The target is NAD(P)H dehydrogenase [quinone] 1.

Target sequence: RKALIVLAHSERTSFNYAMKEAAAEALKKKGWEVAESDLYAMNFNPIISRKDITGKLKNPENFQYPAESVLAYKEGRLSPDIVAEQKKLEAADLVIFQFPLQWFGVPAILKGWFERVLIGEFAYTYAAMYDKGPFRNKKTVLSITTGGSGSMYSLQGVHGDMNIILWPIQ

Starting minibinder: SKYTISPEDLEIFEIMFDVQRKVMAERRAAAGPGAKPPEEARRRQQVTLFLLQSRWTKKLRPEPDWSIVGNLYDPDGELVRTLRD

Predicted starting complex, target first:
Amino acid sequence: RKALIVLAHSERTSFNYAMKEAAAEALKKKGWEVAESDLYAMNFNPIISRKDITGKLKNPENFQYPAESVLAYKEGRLSPDIVAEQKKLEAADLVIFQFPLQWFGVPAILKGWFERVLIGEFAYTYAAMYDKGPFRNKKTVLSITTGGSGSMYSLQGVHGDMNIILWPIQ
Amino acid sequence: SKYTISPEDLEIFEIMFDVQRKVMAERRAAAGPGAKPPEEARRRQQVTLFLLQSRWTKKLRPEPDWSIVGNLYDPDGELVRTLRD
């Protein structure tokens, strides 16, 4: 059984970082193989652009990321940082997202990870969405830290963000 | 599609809840007698656990200012189990 822990917190002294370390240790003790994506430590680039695609663009004068990224995925022309994350996801049976609830949603670096990594054809197809998609057998844990009474609005924001981003993975 | 929560799903859920309790206990100990770690002082300790095999069809359940809560949702977005410290 393989797990991936995706951490989105800048501080190694944080509760979120300690959670990632303890979760990895606990899962390993239970016989899990554990991979990690510490997005801040990796200096993960959260910004989509034409630089995510190597080689020639299909339509460079009218760049449309959804179409170009899908084609690049099929042809093996995605940038290496995206491919590395996709390989971790493909291998994982369990994905754990460890992050603080910030403002009204997921931390921006994690949202960028979703946008750059969960590309069509990799995460879903027109014919294979929902319980028939490529991620149908994966389990997801959201391990979220919150603050104060304002967290009610932030939790609603996370729910909306996750529904939009993860809709194809079902 | 119907989803039945497996013993492994429950084990994963309980591992993550227990990890949060362990981390908080360690940080309480490091803070010293009578002191609270910054996380407790701000009441920022909430763990929400989800199992995704389908779309998120329900809002996250609002929680009071508890230090530790785990909620297990099935892939249809139905709440199956809650753990509280």

All structures and effects on binding described here are computed, not measured.

## Mutant 1

The starting design is our template, and p.Arg44Ser with p.Ser54Gln leaves its predicted binding about the same. Binder position 44, in helix 2, only grazes the target with either side chain. Loop residue 54 loses its backbone hydrogen bond to target Gln170 as the pose shifts, suggesting that this bond is dispensable.

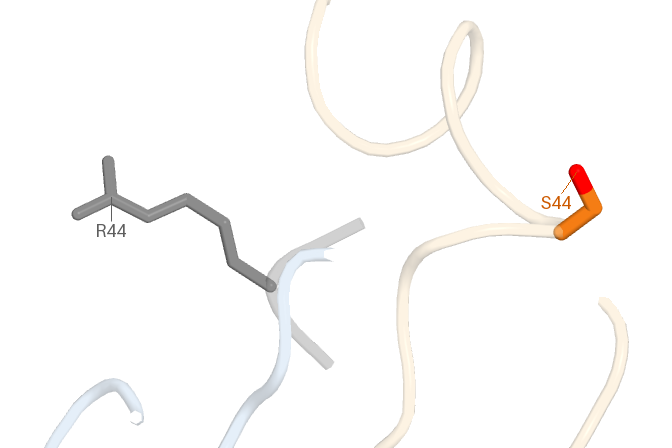
The p.Arg44Ser site, old binder overlaid on the new pose, with the old side chain gray, the new orange, and no target residue (otherwise blue) near enough to draw. Throughout, dashed lines are the polar contacts of just the one model drawn; a bond that most other predictions lack is treated as absent in the text.

## Mutant 2

With p.Arg43Ile, p.Thr48Ile and p.Phe50Asn, the modelled interaction hardly changes. Binder Ile43 settles against target Thr145 and Thr146, while Ile48 and Asn50 in strand 1 pair with the backbone of target Leu142 and Thr140. Losses, including Phe50's packing against target Leu142, may offset these gains.

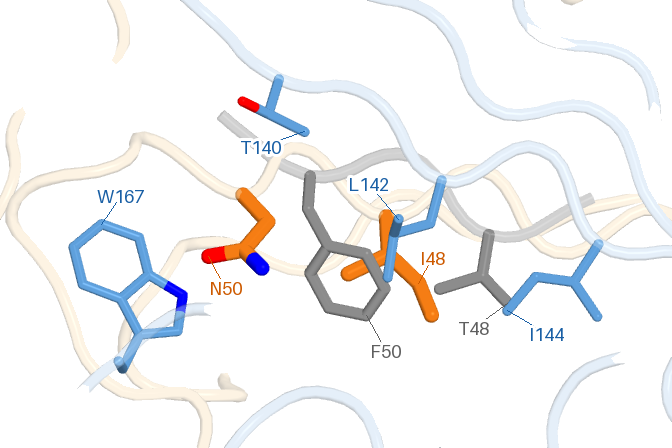
Mutations p.Phe50Asn and p.Thr48Ile beside target Thr140, Leu142, Ile144 and Trp167.

## Mutant 3

Predicted binding holds steady after p.Arg44Lys and p.Lys59Arg. Both keep their positive charge, and binder position 44 stays peripheral. In strand 2, residue 59 gives up a backbone hydrogen bond to target His159 at no apparent cost.

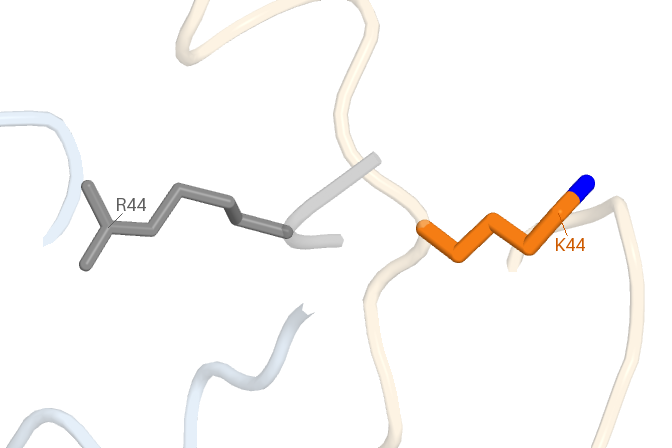
An overlay of p.Arg44Lys, with no target residue in range.

## Mutant 4

Together, p.Met16Glu, p.Gln46Leu and p.Asp65Lys are predicted to weaken binding. Met16 in binder helix 1 rests against target Ala23 and Ile96, a nonpolar patch that glutamate only skims and probably suits poorly. In the binder's loops, Leu46 gains target Leu155 and Lys65 has no lasting partner. The pose also shifts, so the blame may be shared.

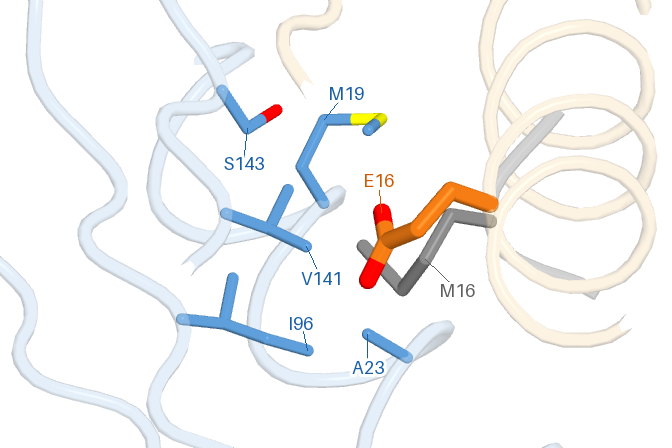
Mutation p.Met16Glu among target Met19, Ala23, Ile96, Val141 and Ser143.

## Mutant 5

The mutations p.Asp9Glu, p.Thr48Ile and p.Leu60Val make little difference to predicted binding. Binder Glu9 preserves the salt bridge to target Lys139, and the smaller Val60 still reaches target Leu155. Ile48 again pairs with the backbone of target Leu142, without net benefit.

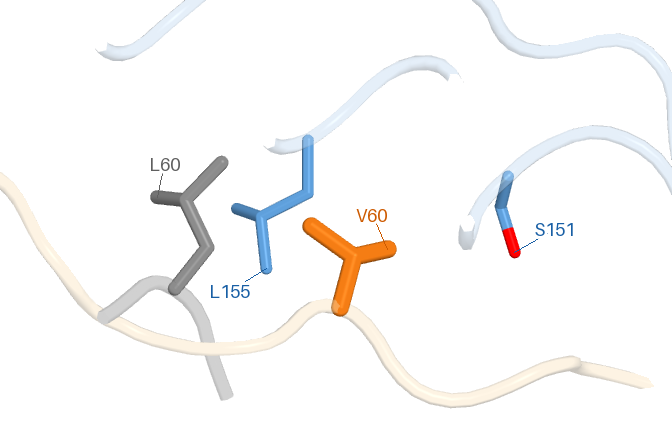
An overlay of p.Leu60Val near target Ser151 and Leu155.

## Mutant 6

With p.Glu8Asn, p.Ile15Trp and p.Val19Trp, all in helix 1, the modelled interaction gets much weaker. The tryptophans reach further across the target, Trp15 to its Trp32 and Trp19 to its Ala26, Leu27 and Ile96. However, the salt bridge to target Arg1 goes, and binder Ile12 loses target Trp32 and Leu94. The bulky rings may be levering the helix out of place.

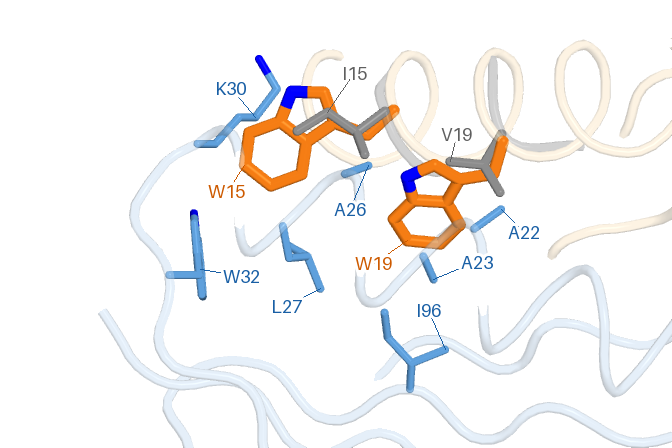
Mutations p.Val19Trp and p.Ile15Trp against target Ala22, Ala23, Ala26, Leu27, Lys30, Trp32 and Ile96.

## Mutant 7

Combining p.Asp9Thr, p.Val19Leu and p.Val47Phe is predicted to weaken binding sharply. Neutral Thr9 cannot keep the salt bridge to target Lys139, Leu19 extends to target Ala26, and residue 47 moves from target Ser143 to Thr146 as the strand changes register. As in the previous mutant, extra bulk at binder position 19 may crowd the helix, though neither mutant isolates it.

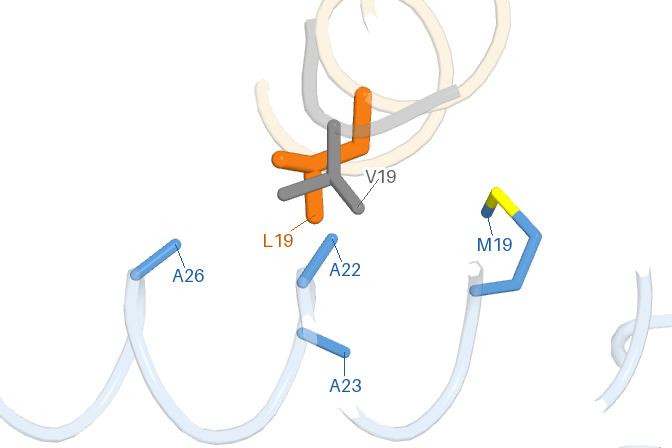
Mutation p.Val19Leu facing target Met19, Ala22, Ala23 and Ala26.

## Mutant 8

The modelled interaction stays level with p.Gln20Tyr, p.Arg43Ile and p.Phe50Ser. Binder Tyr20 and Ile43 both meet the ring of target Phe15, while Ser50 loses Phe50's hold on target Val141 and Leu142. These effects may cancel.

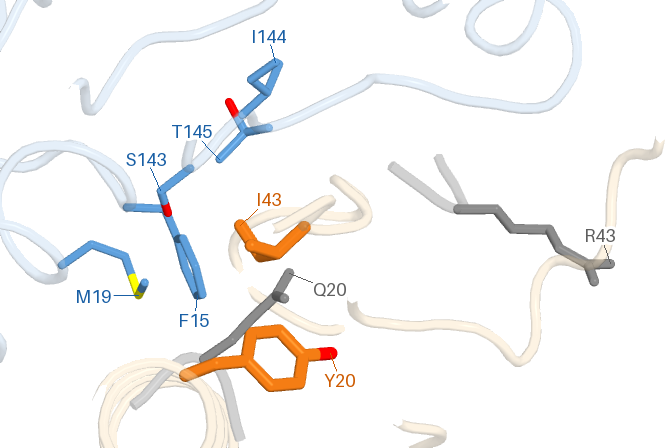
An overlay of p.Arg43Ile and p.Gln20Tyr near target Phe15, Met19 and Thr145.

## Mutant 9

Introducing p.Asp9Glu and p.Arg44Asp has no clear effect on predicted binding. Binder Glu9 still lies against target Lys139, this time without a salt bridge. Charge reversal at position 44 is probably tolerated because the arginine was scarcely engaged.

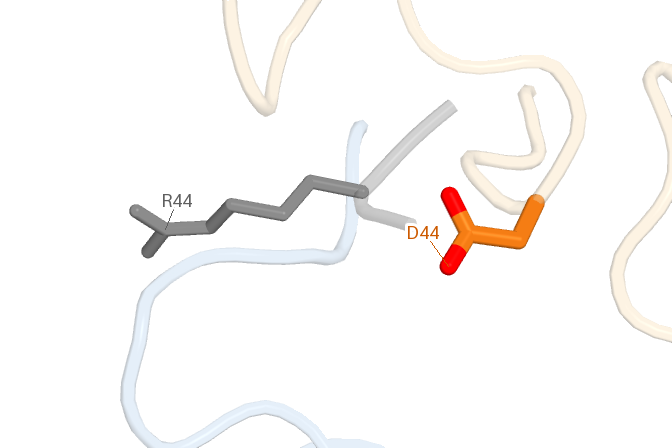
An overlay of p.Arg44Asp, with no target residue close enough to show.

## Mutant 10

After p.Thr48Met and p.Gln53Ser, computed binding is much as before. Binder Met48 pairs with target Ile144 through the main chain, which needs no particular side chain. Loop residue 53 sheds only glancing contacts.

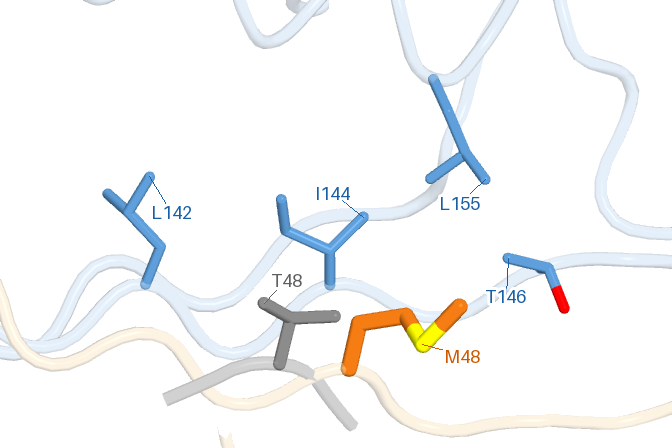
Mutation p.Thr48Met beside target Leu142, Ile144, Thr146 and Leu155.

## Mutant 11

The set p.Glu11Gln, p.Ile15Leu and p.Ser54Ala is predicted to be roughly neutral. Binder Glu11 had little contact to lose, and Leu15, similar in size to isoleucine, keeps target Lys30 while trading Leu27 for Ala26. Binder Ala54 retains the backbone hydrogen bond to target Gln170.

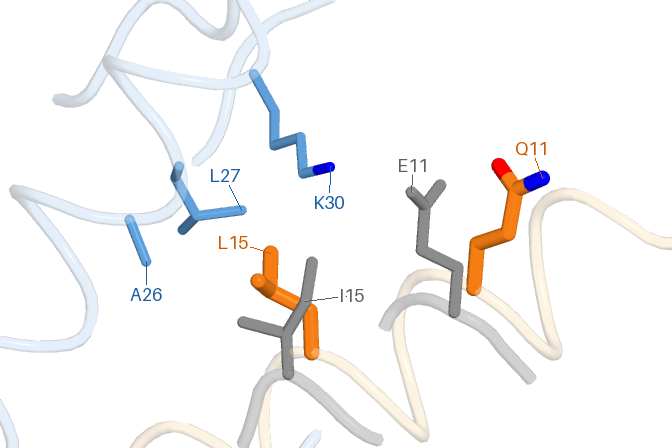
Mutations p.Ile15Leu and p.Glu11Gln near target Ala26, Leu27 and Lys30.

## Mutant 12

With p.Gln20Phe, p.Phe50Ser and p.Ser54Gly, predicted binding stays close to the template's. An aromatic ring at binder position 20 again reaches target Phe15, perhaps compensating for the backbone bonds that positions 50 and 54 lose to target Val141 and Gln170.

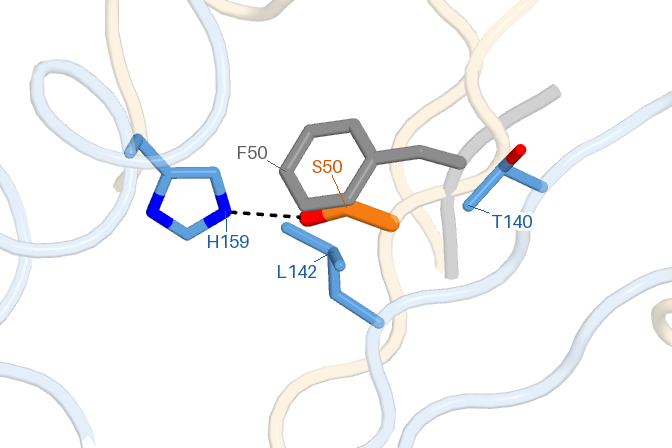
Mutation p.Phe50Ser with target Thr140, Leu142 and His159.

## Mutant 13

On adding p.Asp9Leu, p.Arg27Asn and p.Val47Ala, the modelled interaction gets weaker. The binder's long Arg27 lies across target Phe15 and hydrogen-bonds to the backbone of Thr13, whereas asparagine only brushes the ring. Leu9 forfeits the salt bridge to target Lys139, and Ala47 leaves target Ser143. Any of these losses could contribute.

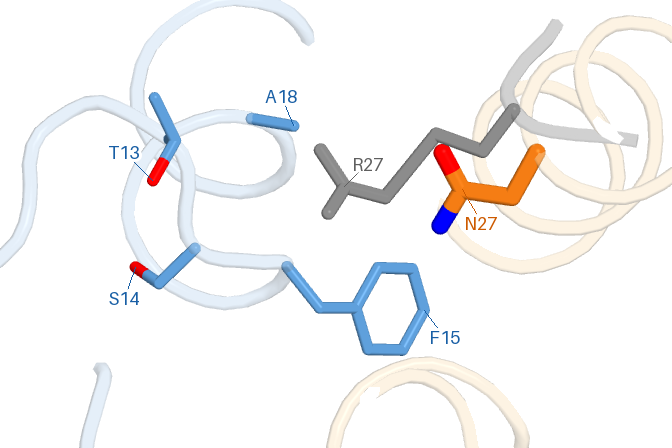
Mutation p.Arg27Asn near target Thr13, Ser14, Phe15 and Ala18.

## Mutant 14

The combination of p.Arg43Ile, p.Gln46Asn and p.Phe50Asn is predicted to strengthen binding, and it becomes the template. In a shifted pose, binder Asn46 pairs with the backbone of target Leu142, while Ile43 and Asn50 make only light contact. Binder Gln20 and Glu40 gain hydrogen bonds to target Ser143 and His9. Mutant 2 shared two of these mutations without benefit, which points to Asn46, but it also differed at position 48.

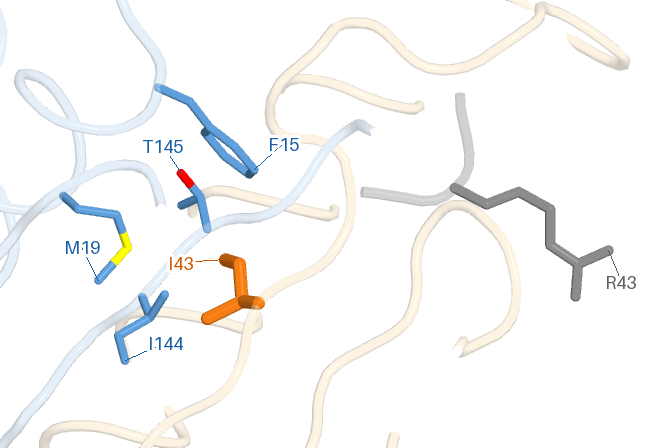
An overlay of p.Arg43Ile near target Phe15, Met19, Ile144 and Thr145.

## Mutant 15

On the new template, p.Glu40Ile, p.Val47Thr and p.Leu51Phe are predicted to weaken binding. Isoleucine cannot reproduce Glu40's side-chain hydrogen bonds to target His9 and Asn16. In strand 1, Thr47 leaves target Val141, and Phe51 abandons leucine's seat among target Phe97, Phe135, Lys138 and Thr140. Both polar and nonpolar anchors seem to suffer.

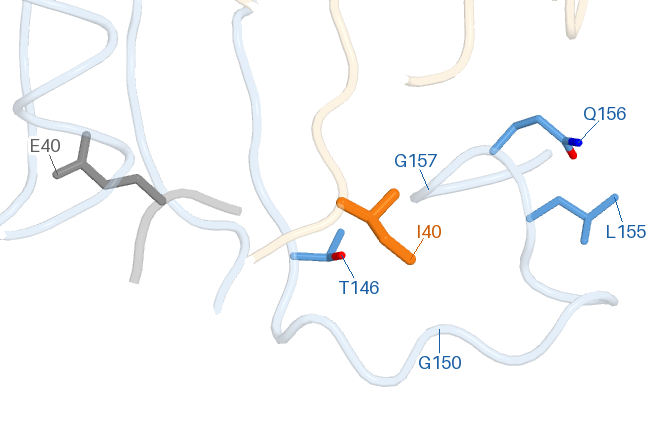
An overlay of p.Glu40Ile near target Thr146, Gly150 and Leu155.

## Mutant 16

With p.Leu49Pro and p.Asp76Glu, the modelled interaction gets weaker. Binder position 49 loosens its contact with target Lys139, while loop position 76 stays off the interface. Proline lacks an amide hydrogen and may distort strand 1, which could explain why binder Gln20 and Glu40 also lose hydrogen bonds.

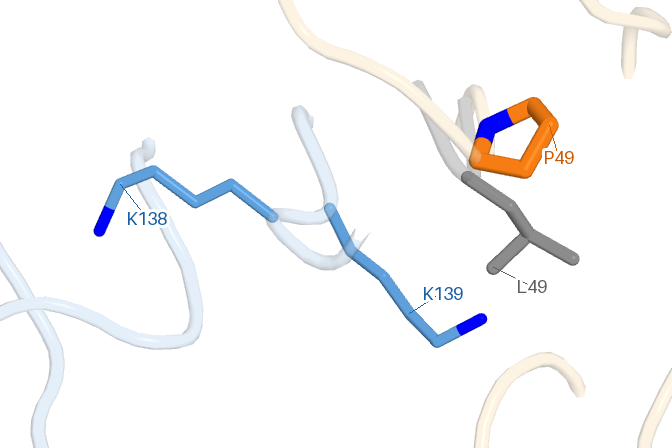
Mutation p.Leu49Pro beside target Lys138 and Lys139.

## Mutant 17

The pair p.Val23Phe and p.Leu52Trp is predicted to weaken binding greatly. Phe23 keeps valine's target neighbours, Phe15, Ala18 and Met19, but binder Arg27, a helical turn away, loses its bonds to the backbone of target Thr13 and Ser14. Loop residue 52 exchanges target Ala123 and Leu166 for Leu118 and Tyr130. Either ring may be too large for its site.

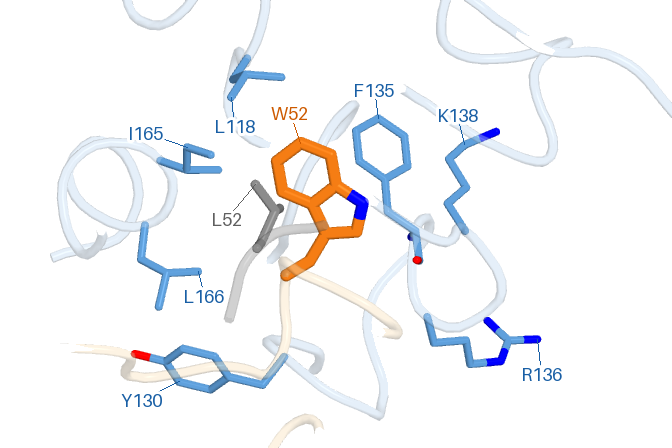
Mutation p.Leu52Trp among target Leu118, Tyr130, Phe135 and Leu166.

## Mutant 18

With p.Thr48Ile and p.Lys58Leu, the modelled interaction gets stronger, and both mutations are kept. Binder residue 48 switches its backbone pairing from target Thr140 to Ile144 and leans against Thr146, while Leu58 has no lasting contact. The new strand register may outweigh the contacts lost along helix 1. Ile48 brought no net gain in mutants 2 and 5, so the benefit may depend on this template or on Leu58.

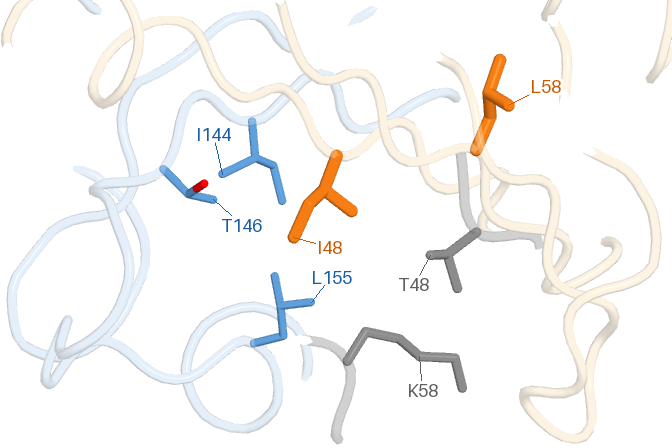
An overlay of p.Thr48Ile and p.Lys58Leu near target Ile144, Thr146 and Leu155.

## The resulting design

Mutant 18 is the best overall, carrying p.Arg43Ile, p.Gln46Asn, p.Thr48Ile, p.Phe50Asn and p.Lys58Leu. It is predicted to bind far more strongly than the starting design, with a confidently modelled interface.

Final sequence: SKYTISPEDLEIFEIMFDVQRKVMAERRAAAGPGAKPPEEARIRQNVILNLLQSRWTLKLRPEPDWSIVGNLYDPDGELVRTLRD

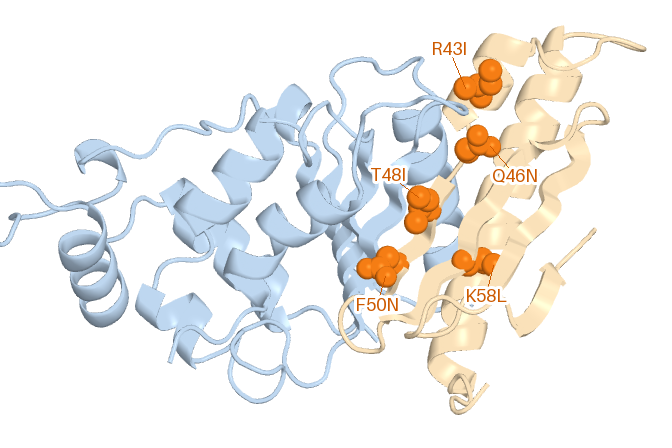
The final complex, with the target pale blue, the binder pale orange and the mutated side chains as orange spheres.

## What the target wants

The predictions favor a binder helix with modest aliphatic side chains at positions 12, 15, 19 and 23. The valines at 19 and 23 fit against target Phe15, Ala18, Met19, Ala22 and Ala23. Around them, binder Asp9, Glu11 and Lys22 form salt bridges with target Lys139, Arg1 and Glu25, though none looks indispensable. Position 27 appears to want a long hydrogen-bond donor such as arginine, to reach the backbone of target Thr13 and Ser14.

They also favor an extended segment in which binder residues 46, 48, 50 and 52 pair with the backbone of target Thr146, Ile144, Leu142 and Thr140. Binder Val47, Ile48, Leu49, Leu51 and Leu52 supply aliphatic packing, while asparagine serves at 46 and 50. Positions 44 and 54 tolerate varied replacements.

The predictions argue against larger side chains at binder positions 19 and 23, aromatic rings at 15, 47, 51 and 52, an acid at 16, a short side chain at 27 and proline in the strand. Each was tested only alongside other mutations, so these cautions are inferences.